Side-chain substitutions in a minibinder against a bacterial YbjN domain-containing protein

The target was a bacterial YbjN domain-containing protein: MRRSFATFALFLAIAAIPAIGQENSTPNPLQVVSSLNDNQIREIITSAKIPGQKITIREEQDAEGLTAFYVYDGESILLALYQYTDQPAGQVTSLGLNVGNRIARGADLRKINDWNARTRYVKAYVDSEGDAMLSTDLLLSPGVTRLSIQEWIRMFAKFSGEFTDFLKK

The starting design was a 67-residue minibinder: MSLKEEKVEVIAFKEDVEDGVVRFKDQGGEIQEIEISPEQIQEPALVKAEYDPETGKYKVLEVINSN

Modelled complex:
Amino acid sequence: MRRSFATFALFLAIAAIPAIGQENSTPNPLQVVSSLNDNQIREIITSAKIPGQKITIREEQDAEGLTAFYVYDGESILLALYQYTDQPAGQVTSLGLNVGNRIARGADLRKINDWNARTRYVKAYVDSEGDAMLSTDLLLSPGVTRLSIQEWIRMFAKFSGEFTDFLKK
Amino acid sequence: MSLKEEKVEVIAFKEDVEDGVVRFKDQGGEIQEIEISPEQIQEPALVKAEYDPETGKYKVLEVINSN
């Protein structure tokens, strides 16, 4: 008679779940993605909270019909985001970020090497026009969190400014 | 024929100023000129400029020197 179990306590934990669903109007930052469409990319860029005075996005189609996203602070470009497909599979499986710096005398390869020797996560190079390029890429497969992509974009925007400052030294 | 870039940003050194201009290669590979004096560049600077159709050259909007 003393062994009355209050089994009722096991059901109380379930009732707390429903209240969180109303705040899902914004995408979950821990959502894992392995591919993206243009609307998802646009939303990720705008929600990345890239530092600047007036962040805007321009979109253009590349030669393969994929959208390139150009991010500006005012009239200065911070980065371009490109989409890549693996072979003719047609799915976007990786993203690339780049930015170019035009230098009147042309970029100095030794200076570019010095940047690369001291900097992680991004690479610098000189293109065929002599411009100093900064780039990075991100493989989406087998999956990355939405938050990781936002941090990656924000990181590159910061390096974009630091690279320009470095080239002026 | 490519359209003229209305606004450009070019990293320039004081020594790049010759005869009152800094020269740069545009996206089409053509040499363009920014009217600027060497006194405006104390150390390598980012020169922001806008195309002036009356002169056929770029005029300086802002010169950003390193701190």

All structures and binding outcomes here were predicted by computer rather than measured.

1. Lys25Arg changed a residue on the binder's second strand whose backbone hydrogen-bonded to target Arg102. With arginine present, the binder's predicted hold on the target stayed about the same, and the starting design was retained. Arginine kept the bond and also rested against target Glu129, a contact that apparently added little.

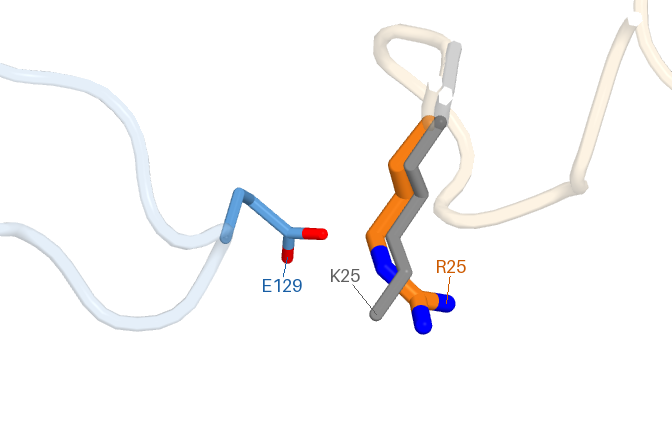
Lys25Arg beside target Glu129, with the old side chain in gray, the new one in orange and the target in blue. Each close-up shows one of several predicted models, with close polar atoms joined by dashes; the discussion ignores those that don't recur across predictions.

2. Asp26Gly removed the next side chain along the binder, which only grazed target Arg102. Built into the starting design, it preserved predicted binding and was not kept. Glycine grazed the same arginine, suggesting that the aspartate's charge had contributed little.

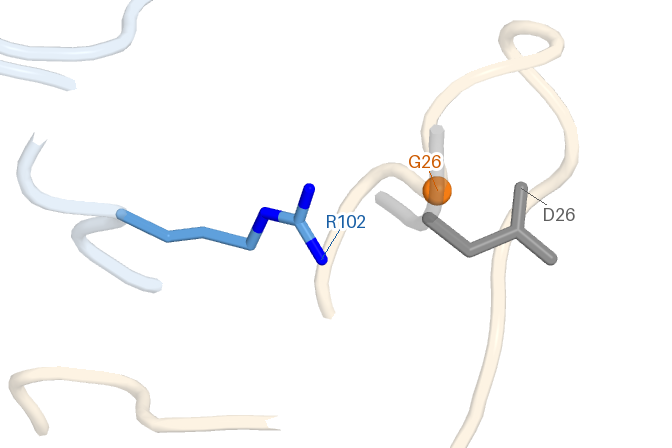
Asp26Gly beside target Arg102.

3. Phe13Ser replaced a ring on the binder's first strand that lay against target Arg105. Binding was expected to stay level with the starting design, which remained in place. Serine made no steady contact, but binder Asp16 now packed against that arginine, perhaps making up for the missing ring.

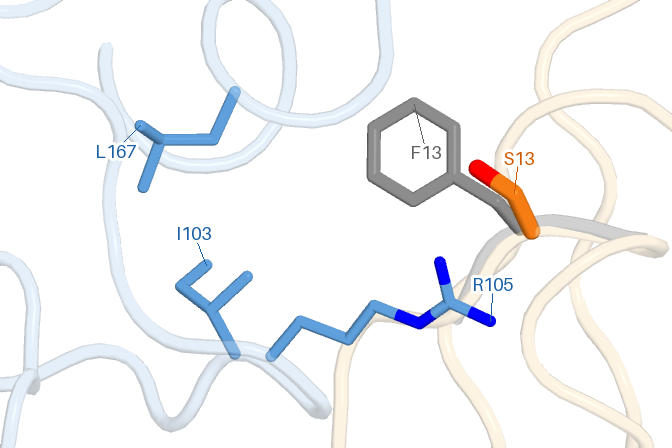
Phe13Ser with target Ile103, Arg105 and Leu167.

4. Ile11Pro altered a first-strand residue that nestled against target Asn101, Ile103, Leu167 and Lys168 and formed backbone-to-backbone hydrogen bonds with target Arg102 and Ala104. With proline present, the predicted hold loosened sharply, and the variant was dropped. It could not be placed confidently on the target. Proline lacks a backbone amide hydrogen and fits strands poorly, so it probably disrupted the pairing between the chains.

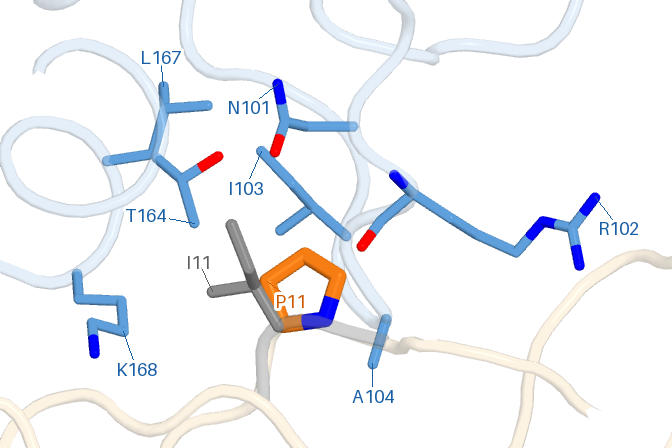
Ile11Pro laid onto the earlier design's pose, with target residues including Arg102, Ile103, Ala104 and Leu167.

5. Phe13Val put a small, branched side chain in place of the binder's ring beside target Arg105. Introduced into the starting design, it weakened predicted binding and was discarded. Valine only brushed the arginine. Lost packing alone does not explain the result, since serine was tolerated here, though the extra contact by binder Asp16 appeared only with serine.

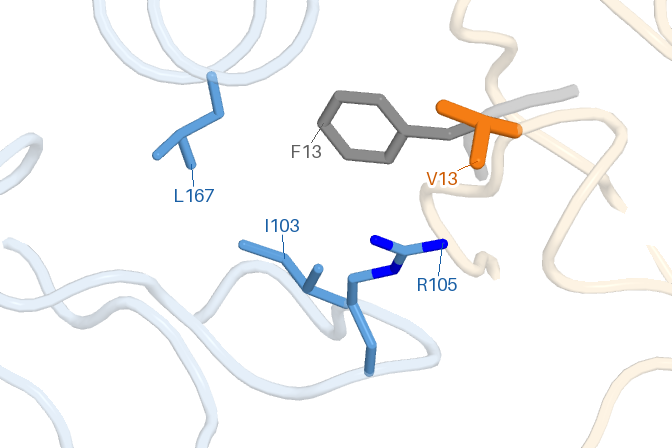
Phe13Val with target Ile103, Arg105 and Leu167.

6. Phe24Gly stripped a ring from the binder's second strand, where it had leaned on target Arg102. Binding was expected to fall far below that of the starting design, so phenylalanine stayed. No reliable bound arrangement emerged. The ring probably supported both the arginine's long side chain and the binder's own fold, which flexible glycine could not do.

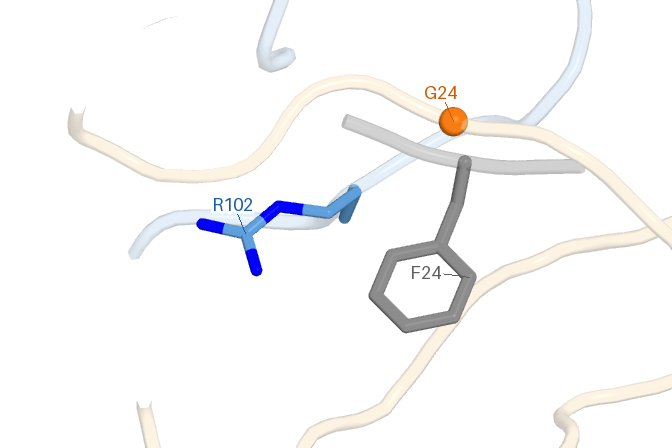
Phe24Gly beside target Arg102.

7. Glu5Arg reversed the charge of a binder loop residue that formed a salt bridge with target Arg102. With this substitution, the modelled grip loosened, and it was not kept. The new arginine found no steady partner, consistent with a positive patch of the target preferring an acidic neighbor.

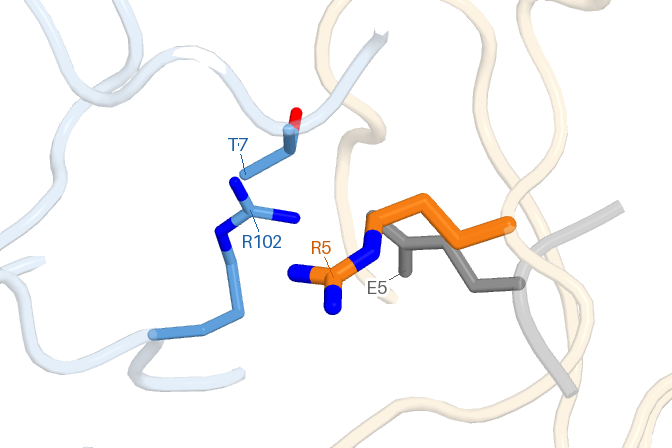
Glu5Arg with target Thr7 and Arg102.

8. Pro44Lys changed a residue on the binder's fourth strand that sat against target Lys168. Engineered into the starting design, it reduced predicted binding and was set aside. Lysine packed against target Lys168 and Lys169 and hydrogen-bonded to their backbones, but it also approached target Lys111. Repulsion between like charges may have outweighed the added contacts.

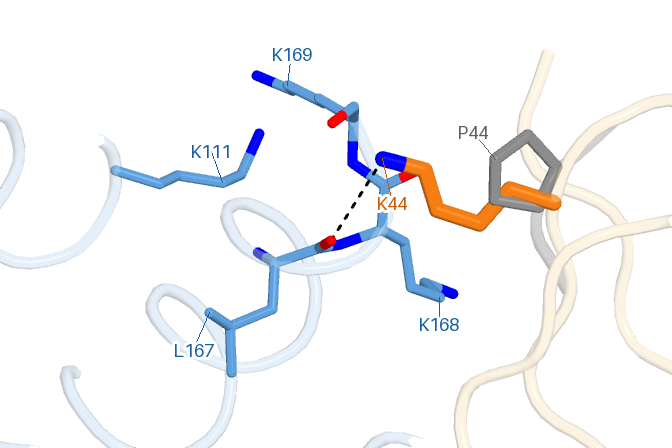
Pro44Lys with target Lys111, Lys168 and Lys169, the old binder laid onto the new pose.

9. Pro44Ser exchanged the same proline, next to target Lys168, for a small polar residue. Binding was expected to increase, and this variant became the best design so far. Serine kept the packing and hydrogen-bonded to that lysine's backbone, probably helping because it did so without adding positive charge. Elsewhere, binder Glu15 gained a backbone hydrogen bond to target Arg105, binder Asp16 packed against the same arginine, and binder Ser66 met target Lys168.

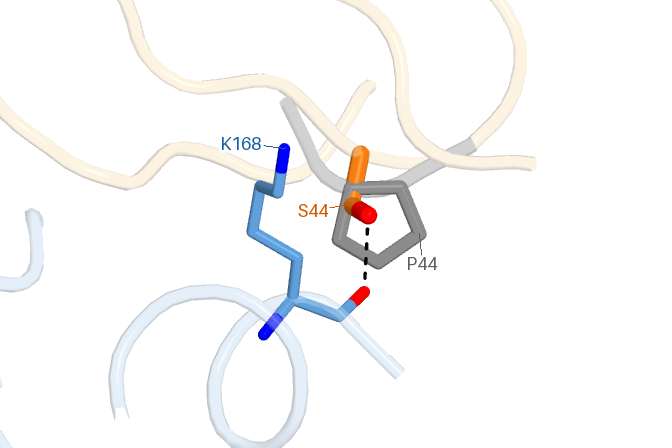
Pro44Ser beside target Lys168.

10. Ser66Tyr enlarged the binder loop residue that now touched target Lys168. With tyrosine present, the predicted hold weakened, so serine was retained. The ring lay against target Lys169 instead, while binder Lys7 lost its salt bridge to target Glu75 and binder Glu9 lost its contacts with target Ser76. The added bulk may have shifted the binder away from that patch.

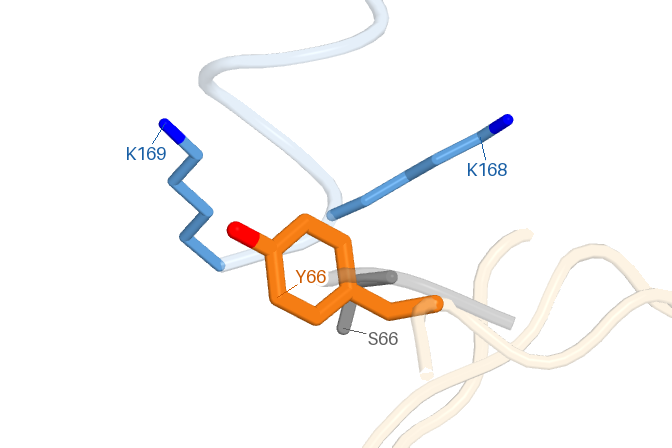
Ser66Tyr with target Lys168 and Lys169.

11. Glu9Gln neutralized a first-strand binder residue that touched and hydrogen-bonded to target Ser76. Added to the best design so far, it left predicted binding about the same and was not adopted. Glutamine kept those contacts and also bonded to the backbone of target Glu75, suggesting that the position did not need a negative charge.

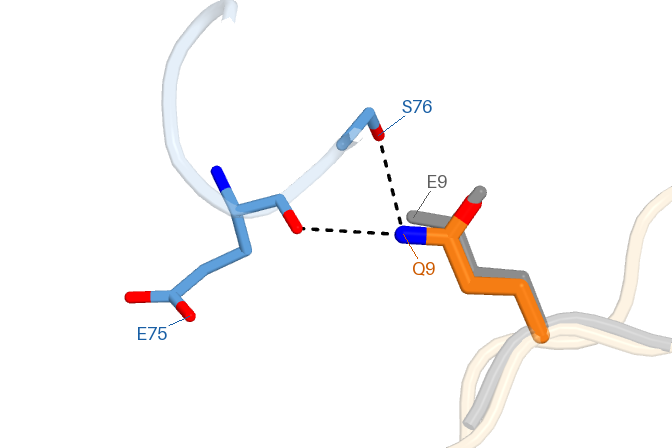
Glu9Gln with target Glu75 and Ser76.

12. Leu46Gln/Lys48Arg changed the binder's fourth strand, where the leucine had skimmed target Lys168 and the lysine had hydrogen-bonded to target Ser76. Binding was expected to rise above the best design so far, and both substitutions were carried forward with Pro44Ser. Binder Gln46 packed against target Thr164 and Lys168 and hydrogen-bonded to the latter. Binder Arg48 left target Ser76 to lie against target Glu75, which lost its salt bridge with binder Lys7. Long polar side chains plausibly suited these polar surfaces, but neither substitution could be credited alone.

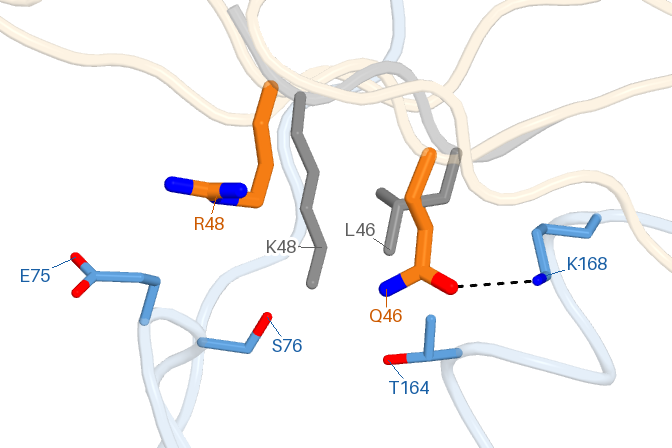
Leu46Gln/Lys48Arg with target Glu75, Ser76, Thr164 and Lys168.

13. Lys25Arg came up again in the updated binder, where the lysine made only glancing contact with target Arg102 and Glu129. With arginine in place, the predicted grip held steady, and the variant was not kept. Its contacts were equally faint, as might be expected at the edge of an interface.

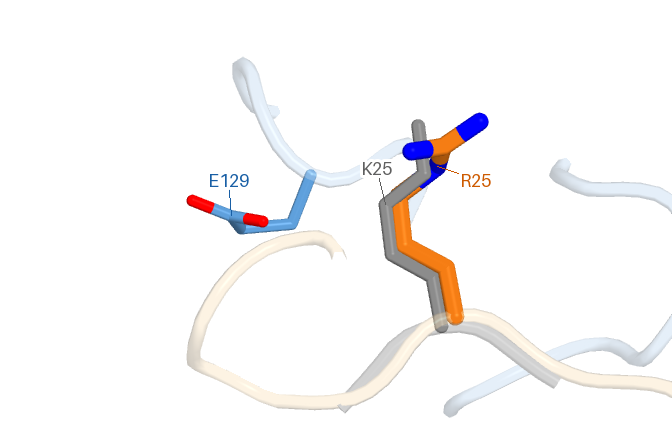
Lys25Arg beside target Glu129.

14. Glu15Tyr replaced an acidic binder loop residue whose backbone hydrogen-bonded to target Arg105. Built into the best design so far, it greatly weakened predicted binding and was rejected. The variant's position on the target was uncertain. A backbone contact alone does not explain so large a drop, but losing negative charge near the arginine or crowding the loop might.

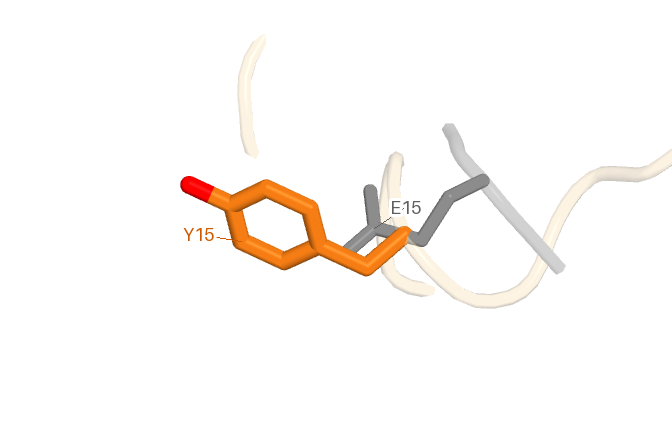
Glu15Tyr laid onto the earlier design's pose, with no target residue close enough to draw.

15. Val22Leu lengthened a second-strand binder residue that scarcely reached target Ala104. Binding was expected to match the best design so far, which stayed unchanged. Leucine settled against the alanine, and binder Arg48 gained a hydrogen bond to target Ser76. However, binder Glu9 lost its bond to that serine and binder Val10 lost its packing with target Ile103, so the changes may have cancelled out.

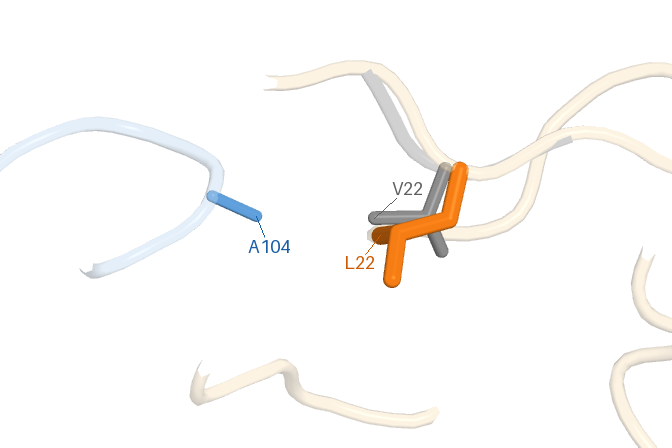
Val22Leu beside target Ala104.

16. Ile11Phe/Arg48Ile replaced the binder's isoleucine among target Asn101, Ile103, Leu167 and Lys168, along with its arginine against target Glu75. With both present, the predicted hold loosened greatly, and the pair was dropped. Phenylalanine kept the backbone pairing but lost target Asn101 and Leu167, while the new isoleucine still touched target Glu75. Binder Lys7 regained its salt bridge, but binder Val10 and Phe13 lost packing with target Ile103 and Lys169 respectively, and binder Ser44 lost its hydrogen bond. The ring may have fitted poorly, although the two substitutions' effects could not be separated.

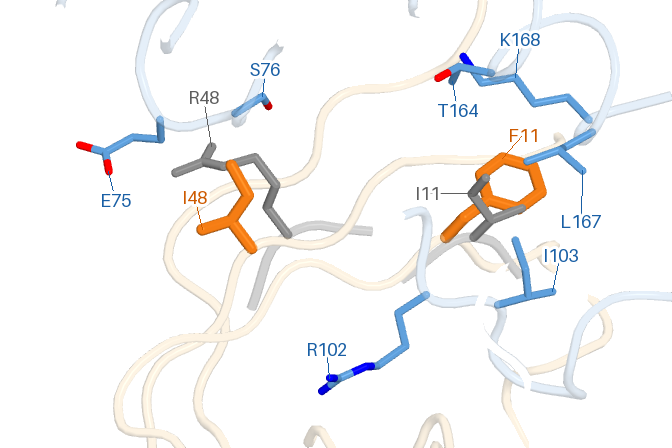
Ile11Phe/Arg48Ile with target residues including Glu75, Ile103, Leu167 and Lys168.

17. Ser66Asn put an amide on the binder loop residue that rested against target Lys168. Engineered into the best design so far, it tightened predicted binding and was kept. Asparagine itself had no steady target contact, but binder Asn65 gained a backbone hydrogen bond to target Lys168 as binder Gln46 lost its bond to that lysine. Binder Phe13 moved from target Lys169 to Arg105, which also formed a salt bridge with binder Glu15. The benefit was probably indirect, arising from how the surrounding residues settled.

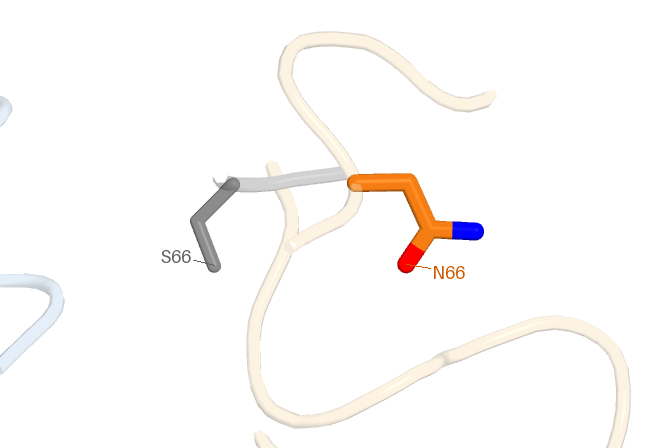
Ser66Asn, with the old binder laid onto the new pose and no target residue close enough to draw.

18. Ala12Asp added a charge to the binder's first strand, where alanine had lightly touched target Ala104. Binding was expected to drop far below the best design so far, so alanine stayed. No dependable model of the complex resulted. So close to the paired backbones, aspartate may have been cramped or cut off from water, and it also tends to disfavor strands.

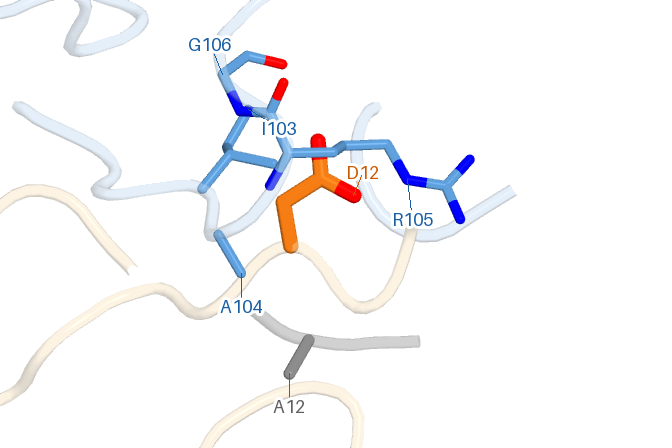
Ala12Asp laid onto the earlier design's pose, with target Ile103, Ala104, Arg105 and Gly106.

The best design overall carried Pro44Ser/Leu46Gln/Lys48Arg/Ser66Asn and was predicted to bind far better than the start, with a confidently modelled interface: MSLKEEKVEVIAFKEDVEDGVVRFKDQGGEIQEIEISPEQIQESAQVRAEYDPETGKYKVLEVINNN

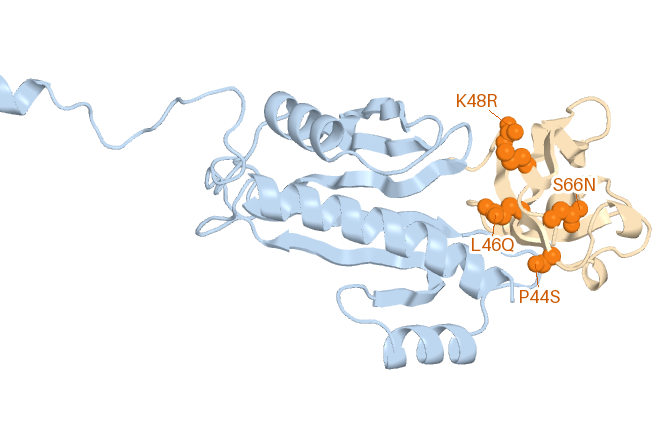
The whole final complex, with the target in pale blue, the binder in pale orange and side chains that differ from the start as orange spheres.

The predictions favored a binder whose first strand paired with the backbone of target Arg102 and Ala104, with branched hydrophobic side chains at binder positions 10 and 11 against target Ile103 and a small, uncharged residue at 12. The target's arginines were met by acids and rings: binder Glu5 and Phe24 at target Arg102, and binder Glu15, Asp16 and Phe13 at target Arg105, although serine could stand in at position 13.

The predicted gains came from polar residues outside that core. These were a small, neutral hydrogen-bond donor at binder position 44 facing target Lys168, glutamine and arginine together at 46 and 48, and asparagine at 66. The predictions argued against proline at binder position 11, aspartate at 12, valine at 13, glycine at 24, positive charge at 5 or 44, tyrosine at 15 or 66, and phenylalanine at 11 combined with isoleucine at 48.